Designing a nanobody against a bacterial MbtH-like protein

The target was a bacterial MbtH-like domain-containing protein, with this sequence: MAWDDPDQRLLVVINDEEQYSIWPAYKPIPAGWRAEGMEGNKADCLAHIERVWTDMRPLSLRKTLDAVQ

The starting binder was this nanobody, numbered sequentially along its chain: QVQLQESGGGLVQPGGSLRLSCAASGLIDYILVASWYRQAPGKERELVATTSSTAKKTQYADSVKGRFTISRDNAKNTVSLQMNSLKPEDTAVYYCNLYVLGDDIARYYWGQGTQVTVSS

Predicted starting complex, target first:
């Protein structure tokens, strides 16, 4: 599995719903995802996601709820 | 592949309490986000509660704040929803929704739902 090696270089990736994942740096990023900018080992990438992903609701849901306000 | 099993639903009187549980099994490396949604008859599915992997970031729908508490046990891959001071408007099917890192890009998984009915 790509994340079994704690020293493997990973990218933080993000989609159009502002949801986050990690991805091996050597593999092409899957369709629908883009590099977020952070990269490093698994622990650092997961810590980054915890820090920056402040609203975990999918973006489409957030837009619907905010429009009612 | 990941499978979710909800439990803890049922019939309860107004003011009562229930604890929902969601057990996840399968190829799970890390659960990035855990959420509960609910859907009442004739209504759209709505987010009830969501929490981050460390549980330091937790959000609730305004209608349940102060009454519901989401929690997670990462070692057991379980997520719970403690529901106190239940009201008839809390009647719905409750769905566990987990955002899971397995061996590929993170994906959402949904449970089958558990019925909560609040009625005198």
């Amino acid at each position: 599995m790509a994340w079994d090696d704690p020293d493997q270089r990973l990218l933080v990736v993000i989609n159009d719903e502002e949801q986050y994942s990690i991805w091996p740096a050597y593999k092409p990023i899957p369709a629908g995802w883009r590099a977020e900018g952070m990269e490093g080992n698994k622990a650092d990438c997961l810590a980054h996601i915890e820090r920056v992903w402040t609203d975990m609701r999918p973006l489409s849901l957030r837009k619907t709820l905010d429009a009612v306000q | 592949q990941v499978q979710l099993q909800e439990s803890g639903g049922g019939l309860v009187q107004p003011g009562g309490s229930l604890r929902l549980s969601c057990a996840a099994s399968g190829l799970i490396d890390y659960i990035l986000v855990a959420s509960w949604y609910r859907q009442a008859p004739g209504k759209e599915r709505e987010l009830v509660a969501t929490t981050s992997s460390t549980a330091k970031k937790t959000q609730y729908a305004d209608s349940v704040k102060g009454r519901f508490t989401i929690s997670r046990d990462n070692a057991k891959n379980t997520v719970s929803l403690q529901m106190n001071s239940l009201k008839p408007e809390d009647t719905a099917v409750y769905y566990c929704n987990l955002y899971v890192l397995g061996d590929d890009i993170a994906r959402y998984y949904w449970g089958q739902g558990t019925q909560v009915t609040v009625s005198s």

All the structures and effects described here came from computation, not from experiment.

We began with Y108N, in the binder's CDR3, where Tyr108 lay against the target's Gln19 and hydrogen-bonded to it. With this change, predicted affinity increased, and the variant became the best design so far. Asn108 only grazed Gln19, but the binder's Tyr99 now rested against it. Perhaps removing one ring made room for the other.

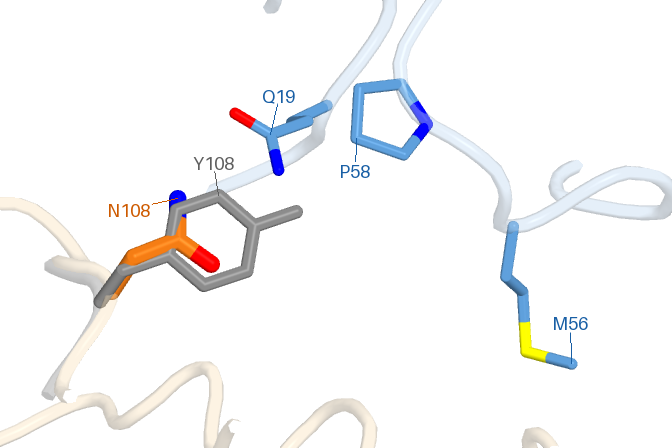
Y108N near the target's Gln19, Met56 and Pro58, with the old side chain gray, the new one orange and target residues blue. These views use one predicted model apiece and draw its polar contacts as dashes; the text counts only contacts that most of the models share.

Next came S52G, in CDR2. Ser52 hydrogen-bonded to the target's Glu50 and touched Met56. The modelled grip stayed about as it was, so we kept serine. Glycine gave up the hydrogen bond and hardly reached Met56, but the binder's Lys57 formed a salt bridge with Glu50 and leaned on Met56, which may have compensated.

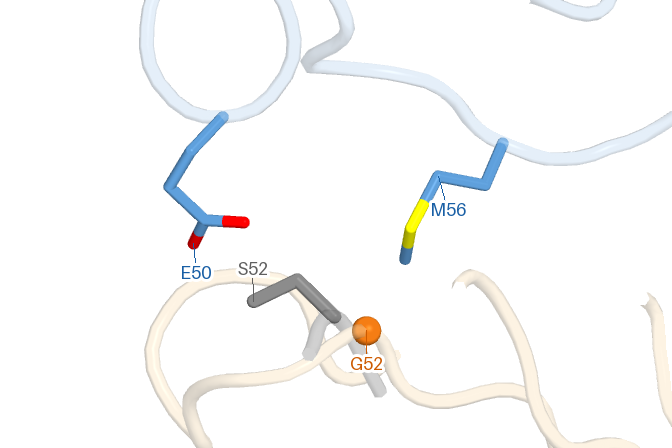
S52G beside the target's Glu50 and Met56.

S52W/G102F/A106W replaced that serine along with two CDR3 residues, Gly102 and Ala106, whose backbones hydrogen-bonded to the target's Trp3 and Ser21, respectively. This mutant was expected to bind far less avidly than the best design so far and was dropped. It could not be placed reliably on the target. Large rings probably crowded sites that had held small residues, though no single change could be blamed.

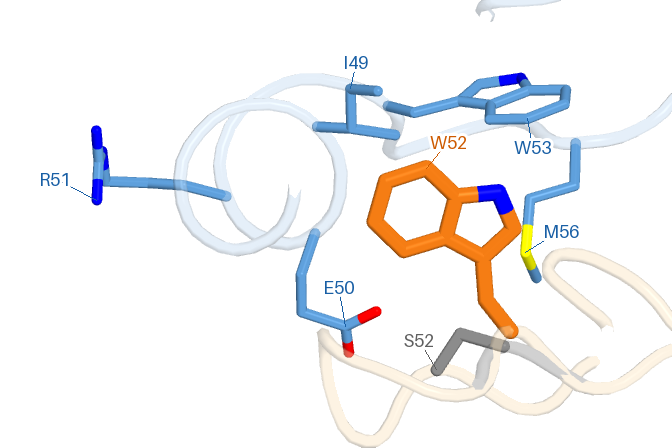
S52W laid onto the earlier design's pose, near the target's Ile49, Glu50, Arg51, Trp53 and Met56.

With I105Q we came to a CDR3 isoleucine nestled against the target's Ser21, Trp23 and Trp33. When glutamine went in, computed binding went down, and Ile105 stayed. Gln105 still met both tryptophans but lost Ser21. A polar amide was probably a poorer partner for this aromatic patch than a branched hydrocarbon.

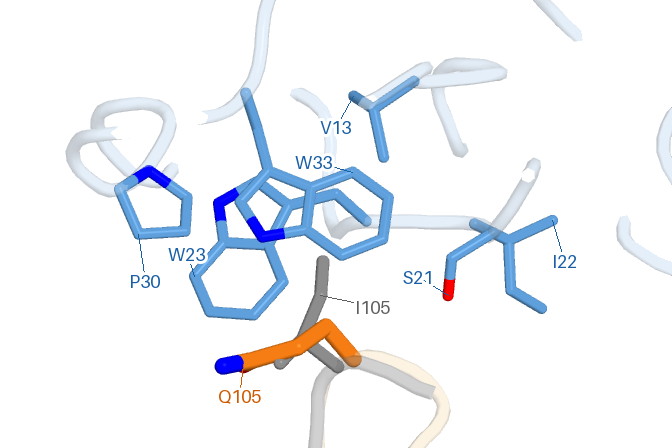
I105Q among the target's Val13, Ser21, Ile22, Trp23, Pro30 and Trp33.

The following step was Y30W/L32N/D103N. In CDR1, Tyr30 rested on the target's Leu46, and Leu32 brushed Tyr20, Leu46 and Trp53. In CDR3, Asp103 lay against the target's Met1, with a hydrogen bond between their backbones. Predicted affinity fell sharply, and we kept none of these changes.

The binder had shifted. Its Trp30 reached the target's Trp3, Ile22, Lys42 and Leu46, and its Asn32 bonded to the backbone of Tyr20 and touched Ser21, while Asn103 had no lasting contact. The binder's Asp29 lost its salt bridge to Lys42, Val33 left Met56, and Ser52 let go of Glu50. The new contacts apparently did not repay these losses, but the changes' separate roles were unknown.

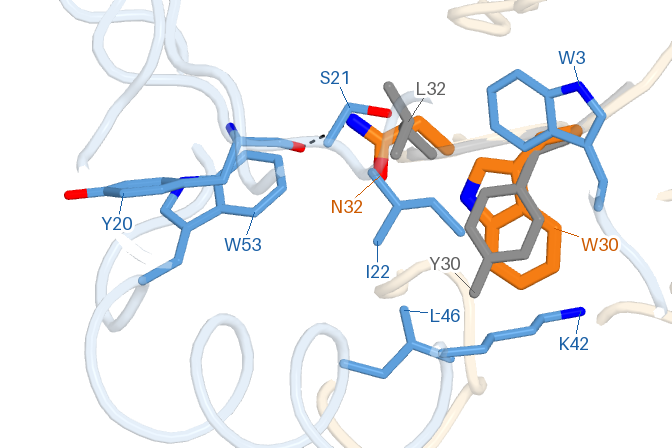
Y30W and L32N, with the old binder laid onto the new pose, near the target's Trp3, Tyr20, Ser21, Ile22, Lys42, Leu46 and Trp53.

D29S altered the CDR1 aspartate that paired with the target's Lys42 and sat against Trp3. The predicted hold on the target was essentially unchanged, and Asp29 remained. Serine hydrogen-bonded to Lys42, and both it and the binder's Leu27 touched the target's Met1. A neutral partner for the lysine seemed sufficient.

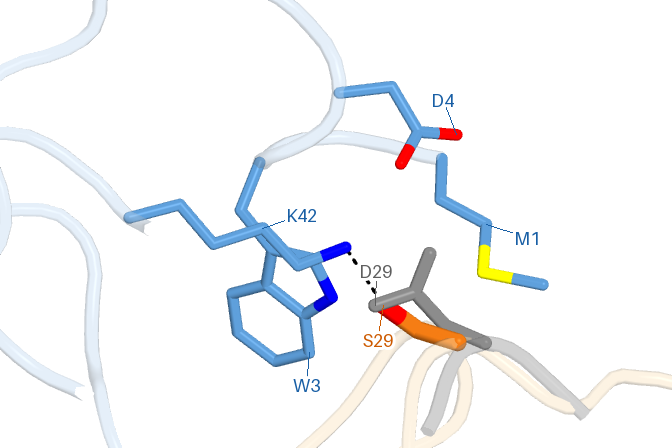
D29S with the target's Met1, Trp3, Asp4 and Lys42.

Then came Y99E, in CDR3. Tyr99 contacted the target's Gln19, Tyr20 and Trp53 and hydrogen-bonded to the backbone of Tyr20. The mutant was expected to bind about as well as the best design so far and was not adopted. The pose moved, however, and Glu99 instead lay against the target's Trp33 and hydrogen-bonded to it. The binder's Leu32 also found Trp33, Val33 found Gln19, and Tyr30 traded Leu46 for Trp3, while Asp29 lost Trp3 and Lys42. The tie therefore said little about how glutamate would suit the original site.

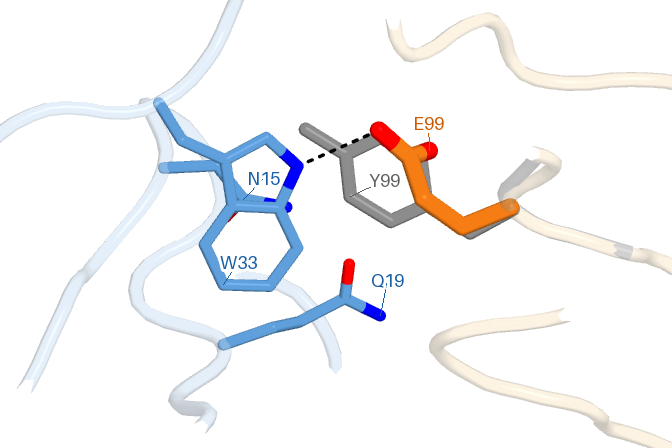
Y99E, with the old binder laid onto the new pose, near the target's Asn15, Gln19 and Trp33.

In S53N/Q59E/L101I, the outgoing CDR2 residues both made hydrogen bonds, Ser53 to the target's Glu50 and Gln59 to the backbone of Met56. Leu101, in CDR3, sat against the target's Trp3 and Ile22. Computed binding stayed put, and we left the set behind. Asn53 scarcely met Glu50 and Glu59 had no stable partner, but Ile101 preserved leucine's hydrophobic contacts. The binder's Leu32 settled onto Trp53 and its Ala106 onto Ser21, possibly offsetting the lost bonds.

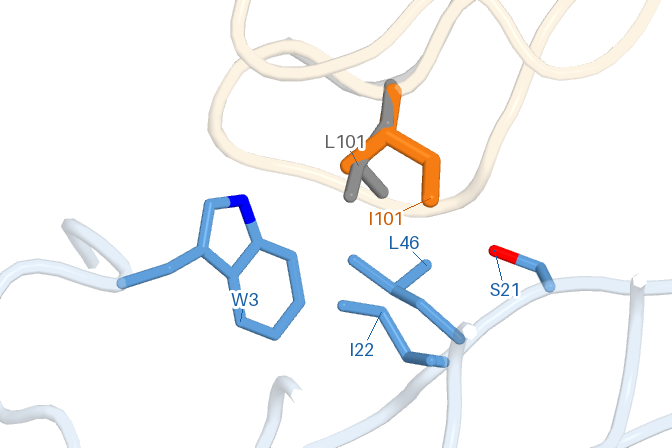
L101I beside the target's Trp3, Ser21, Ile22 and Leu46.

K57R exchanged one positive residue for another in CDR2, where Lys57 hydrogen-bonded to the target's backbone at Glu50 and Trp53. Affinity was predicted to hold steady, so lysine stayed. Arginine bonded to the backbone at Glu50 and Arg51 and touched the target's Thr54. Either side chain could apparently donate hydrogen bonds to this helix end.

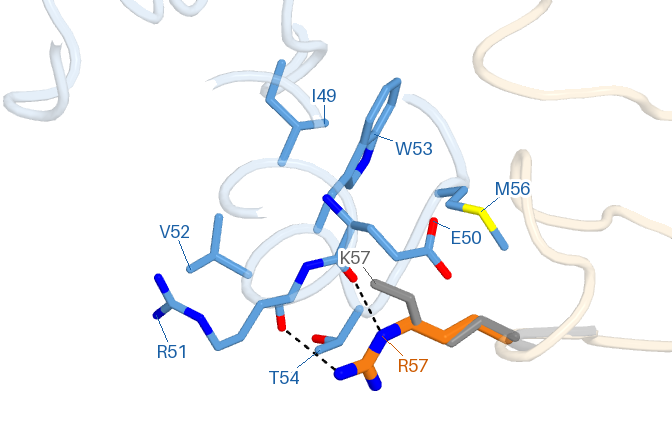
K57R near the target's Ile49 through Thr54, and Met56.

We moved on to T54S/Y99I/L101S. The binder's Thr54, in CDR2, touched and hydrogen-bonded to the target's Glu50. Tyr99 held Gln19, Tyr20 and Trp53, and Leu101 held Trp3 and Ile22. The modelled grip loosened greatly, and the variant was discarded.

Ser54 kept only the hydrogen bond, Ile99 lost Tyr20, and Ser101 lost Ile22. The binder's Ile105 also came away from the target's Ser21, Trp23 and Trp33, and gains elsewhere, including a salt bridge from its Asp104 to the target's Lys27, did not make up the difference. Weakened CDR3 packing was a likely cause, though no change was tested alone.

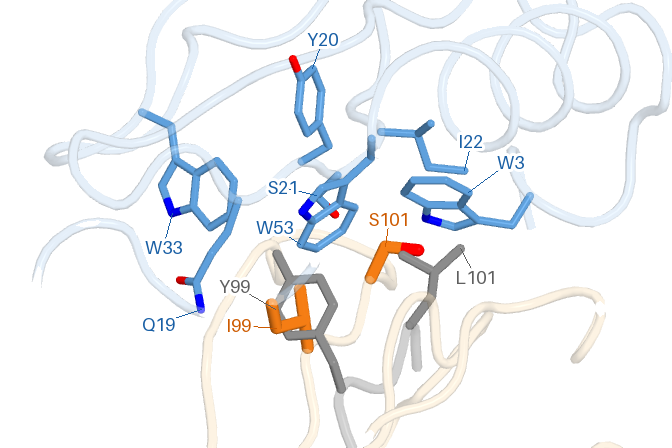
Y99I and L101S among the target's Trp3, Gln19, Tyr20, Ser21, Ile22, Trp33 and Trp53.

K57N returned to the lysine that bonded to the target's backbone at Glu50 and Trp53. This mutant was predicted to bind much as the best design so far did, and was not retained. Asn57 kept the bond at Glu50 and touched the target's Thr54 and Met56, while the binder's Thr54 added a backbone hydrogen bond to Glu50. Hydrogen bonding here evidently needed no positive charge.

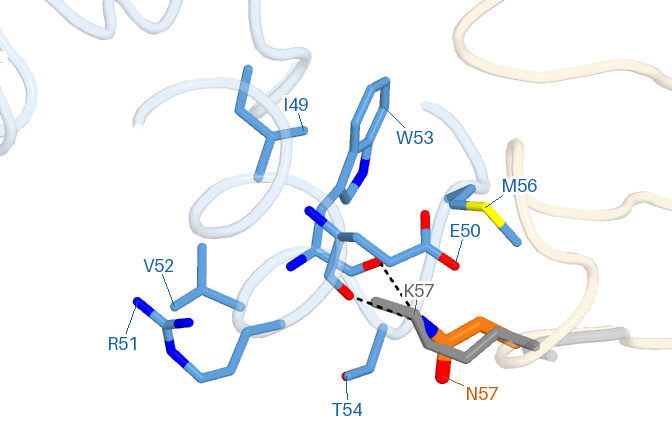
K57N near the target's Ile49 through Thr54, and Met56.

Q59Y put a ring in place of the glutamine that bonded to the backbone of the target's Met56. Computed binding hardly moved, and we kept Gln59. Tyrosine lay against the target's Arg57 instead, in what looked like an even trade of a hydrogen bond for packing.

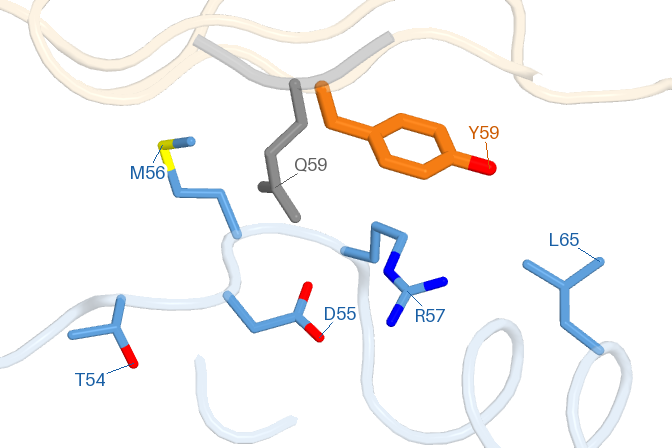
Q59Y with the target's Thr54, Asp55, Met56, Arg57 and Leu65.

T54H replaced the binder's threonine that rested on the target's Glu50 and hydrogen-bonded to it. Predicted affinity remained level, and the change was set aside. Histidine only skimmed Glu50, suggesting that the threonine's bond contributed little.

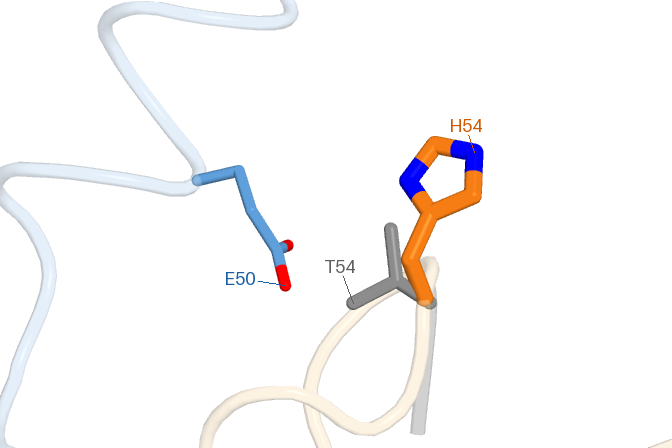
T54H beside the target's Glu50.

L32Q changed the CDR1 leucine that lightly touched the target's Tyr20, Leu46 and Trp53. The modelled hold slackened, so leucine stayed. Gln32 did press against Trp53, but burying an amide in these largely hydrophobic surroundings probably cost more than that contact gave.

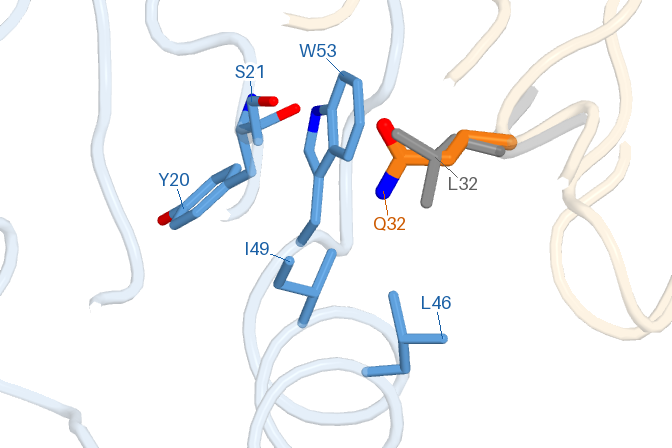
L32Q among the target's Tyr20, Ser21, Leu46, Ile49 and Trp53.

S52N revisited the serine that bonded to the target's Glu50 and touched Met56. The mutant was expected to bind more avidly, and it became the best design so far, carrying Y108N with it. Asn52 made the same contacts as serine. The binder's Thr50 now packed against Met56, while Ser53 lost its bond to Glu50. Better cover for the methionine may have helped, but the contacts did not clearly explain the gain.

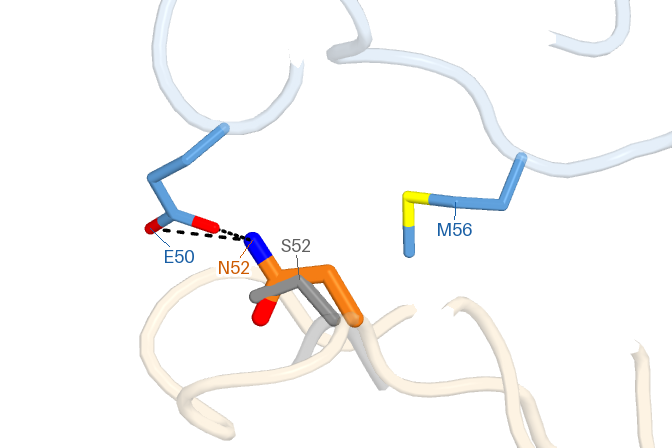
S52N beside the target's Glu50 and Met56.

On that design we made L32F/Y99H/V100I. Leu32 still only brushed the target's Tyr20, Leu46 and Trp53. Tyr99 lay against Gln19, Tyr20 and Trp53 and bonded to the backbone of Tyr20, and Val100, also in CDR3, had no consistent target contact. Predicted binding went up, and all three changes entered the best design so far.

Phe32 fitted against the target's Ser21, Leu46, Ile49 and Trp53. His99 kept Gln19, Trp53 and the backbone bond, and Ile100 made no lasting contact. The binder's Asn108 now hydrogen-bonded to Gln19, Gln59 touched Met56, and Ala106 packed on Ser21. Filling a hydrophobic hollow with phenylalanine was a plausible reason, consistent with glutamine's poor showing there, but the credit belonged to the set.

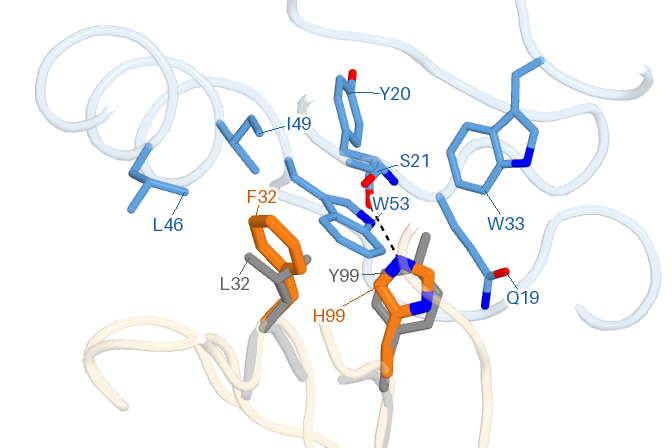
Y99H and L32F among the target's Gln19, Tyr20, Ser21, Trp33, Leu46, Ile49 and Trp53.

T50M lengthened a CDR2 residue that rested on the target's Met56. Affinity was predicted to stay about the same, and Thr50 remained. Met50 reached both Met56 and the target's Arg57, but the binder's Lys57 lost touch with Met56, so gain and loss may have cancelled.

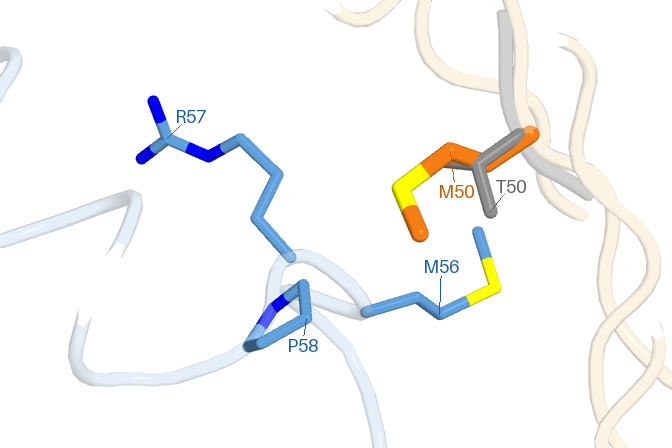
T50M with the target's Met56, Arg57 and Pro58.

The best design overall thus carried L32F/S52N/Y99H/V100I/Y108N. It was predicted to bind far better than the starting nanobody, with a confidently modelled interface, and its sequence was: QVQLQESGGGLVQPGGSLRLSCAASGLIDYIFVASWYRQAPGKERELVATTNSTAKKTQYADSVKGRFTISRDNAKNTVSLQMNSLKPEDTAVYYCNLHILGDDIARNYWGQGTQVTVSS

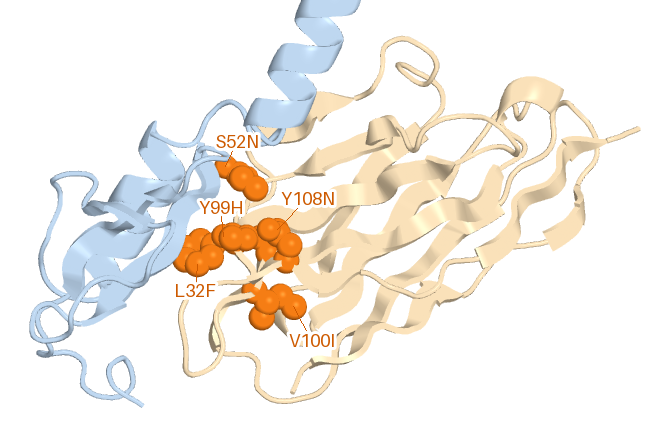
The final complex, with the target pale blue, the binder pale orange and the side chains that differ from the start as orange spheres.

So what did this target want? The predictions favored hydrophobic packing from CDR1 and CDR3: the binder's Phe32 against the target's Leu46, Ile49 and Trp53, leucine or isoleucine at binder position 101 against Trp3 and Ile22, and Ile105 against Trp23 and Trp33. They favored keeping Gly102 and Ala106 small, with their backbones bonded to the target's Trp3 and Ser21. Near the target's Gln19, they favored a compact asparagine at position 108, alongside a residue such as His99 that could both pack and bond to the backbone of Tyr20.

In CDR2, they favored asparagine at position 52, which in the final model lay against the target's Met56 together with the binder's Val33, Thr50, Lys57 and Gln59. The polar contacts at binder positions 29, 54, 57 and 59 tolerated substitution, with no predicted gain. The things to avoid were polar amides at positions 32 and 105 and, less certainly because those changes came in groups, bulky rings at 52, 102 and 106 or trimming the CDR3 side chains at 99 and 101 together.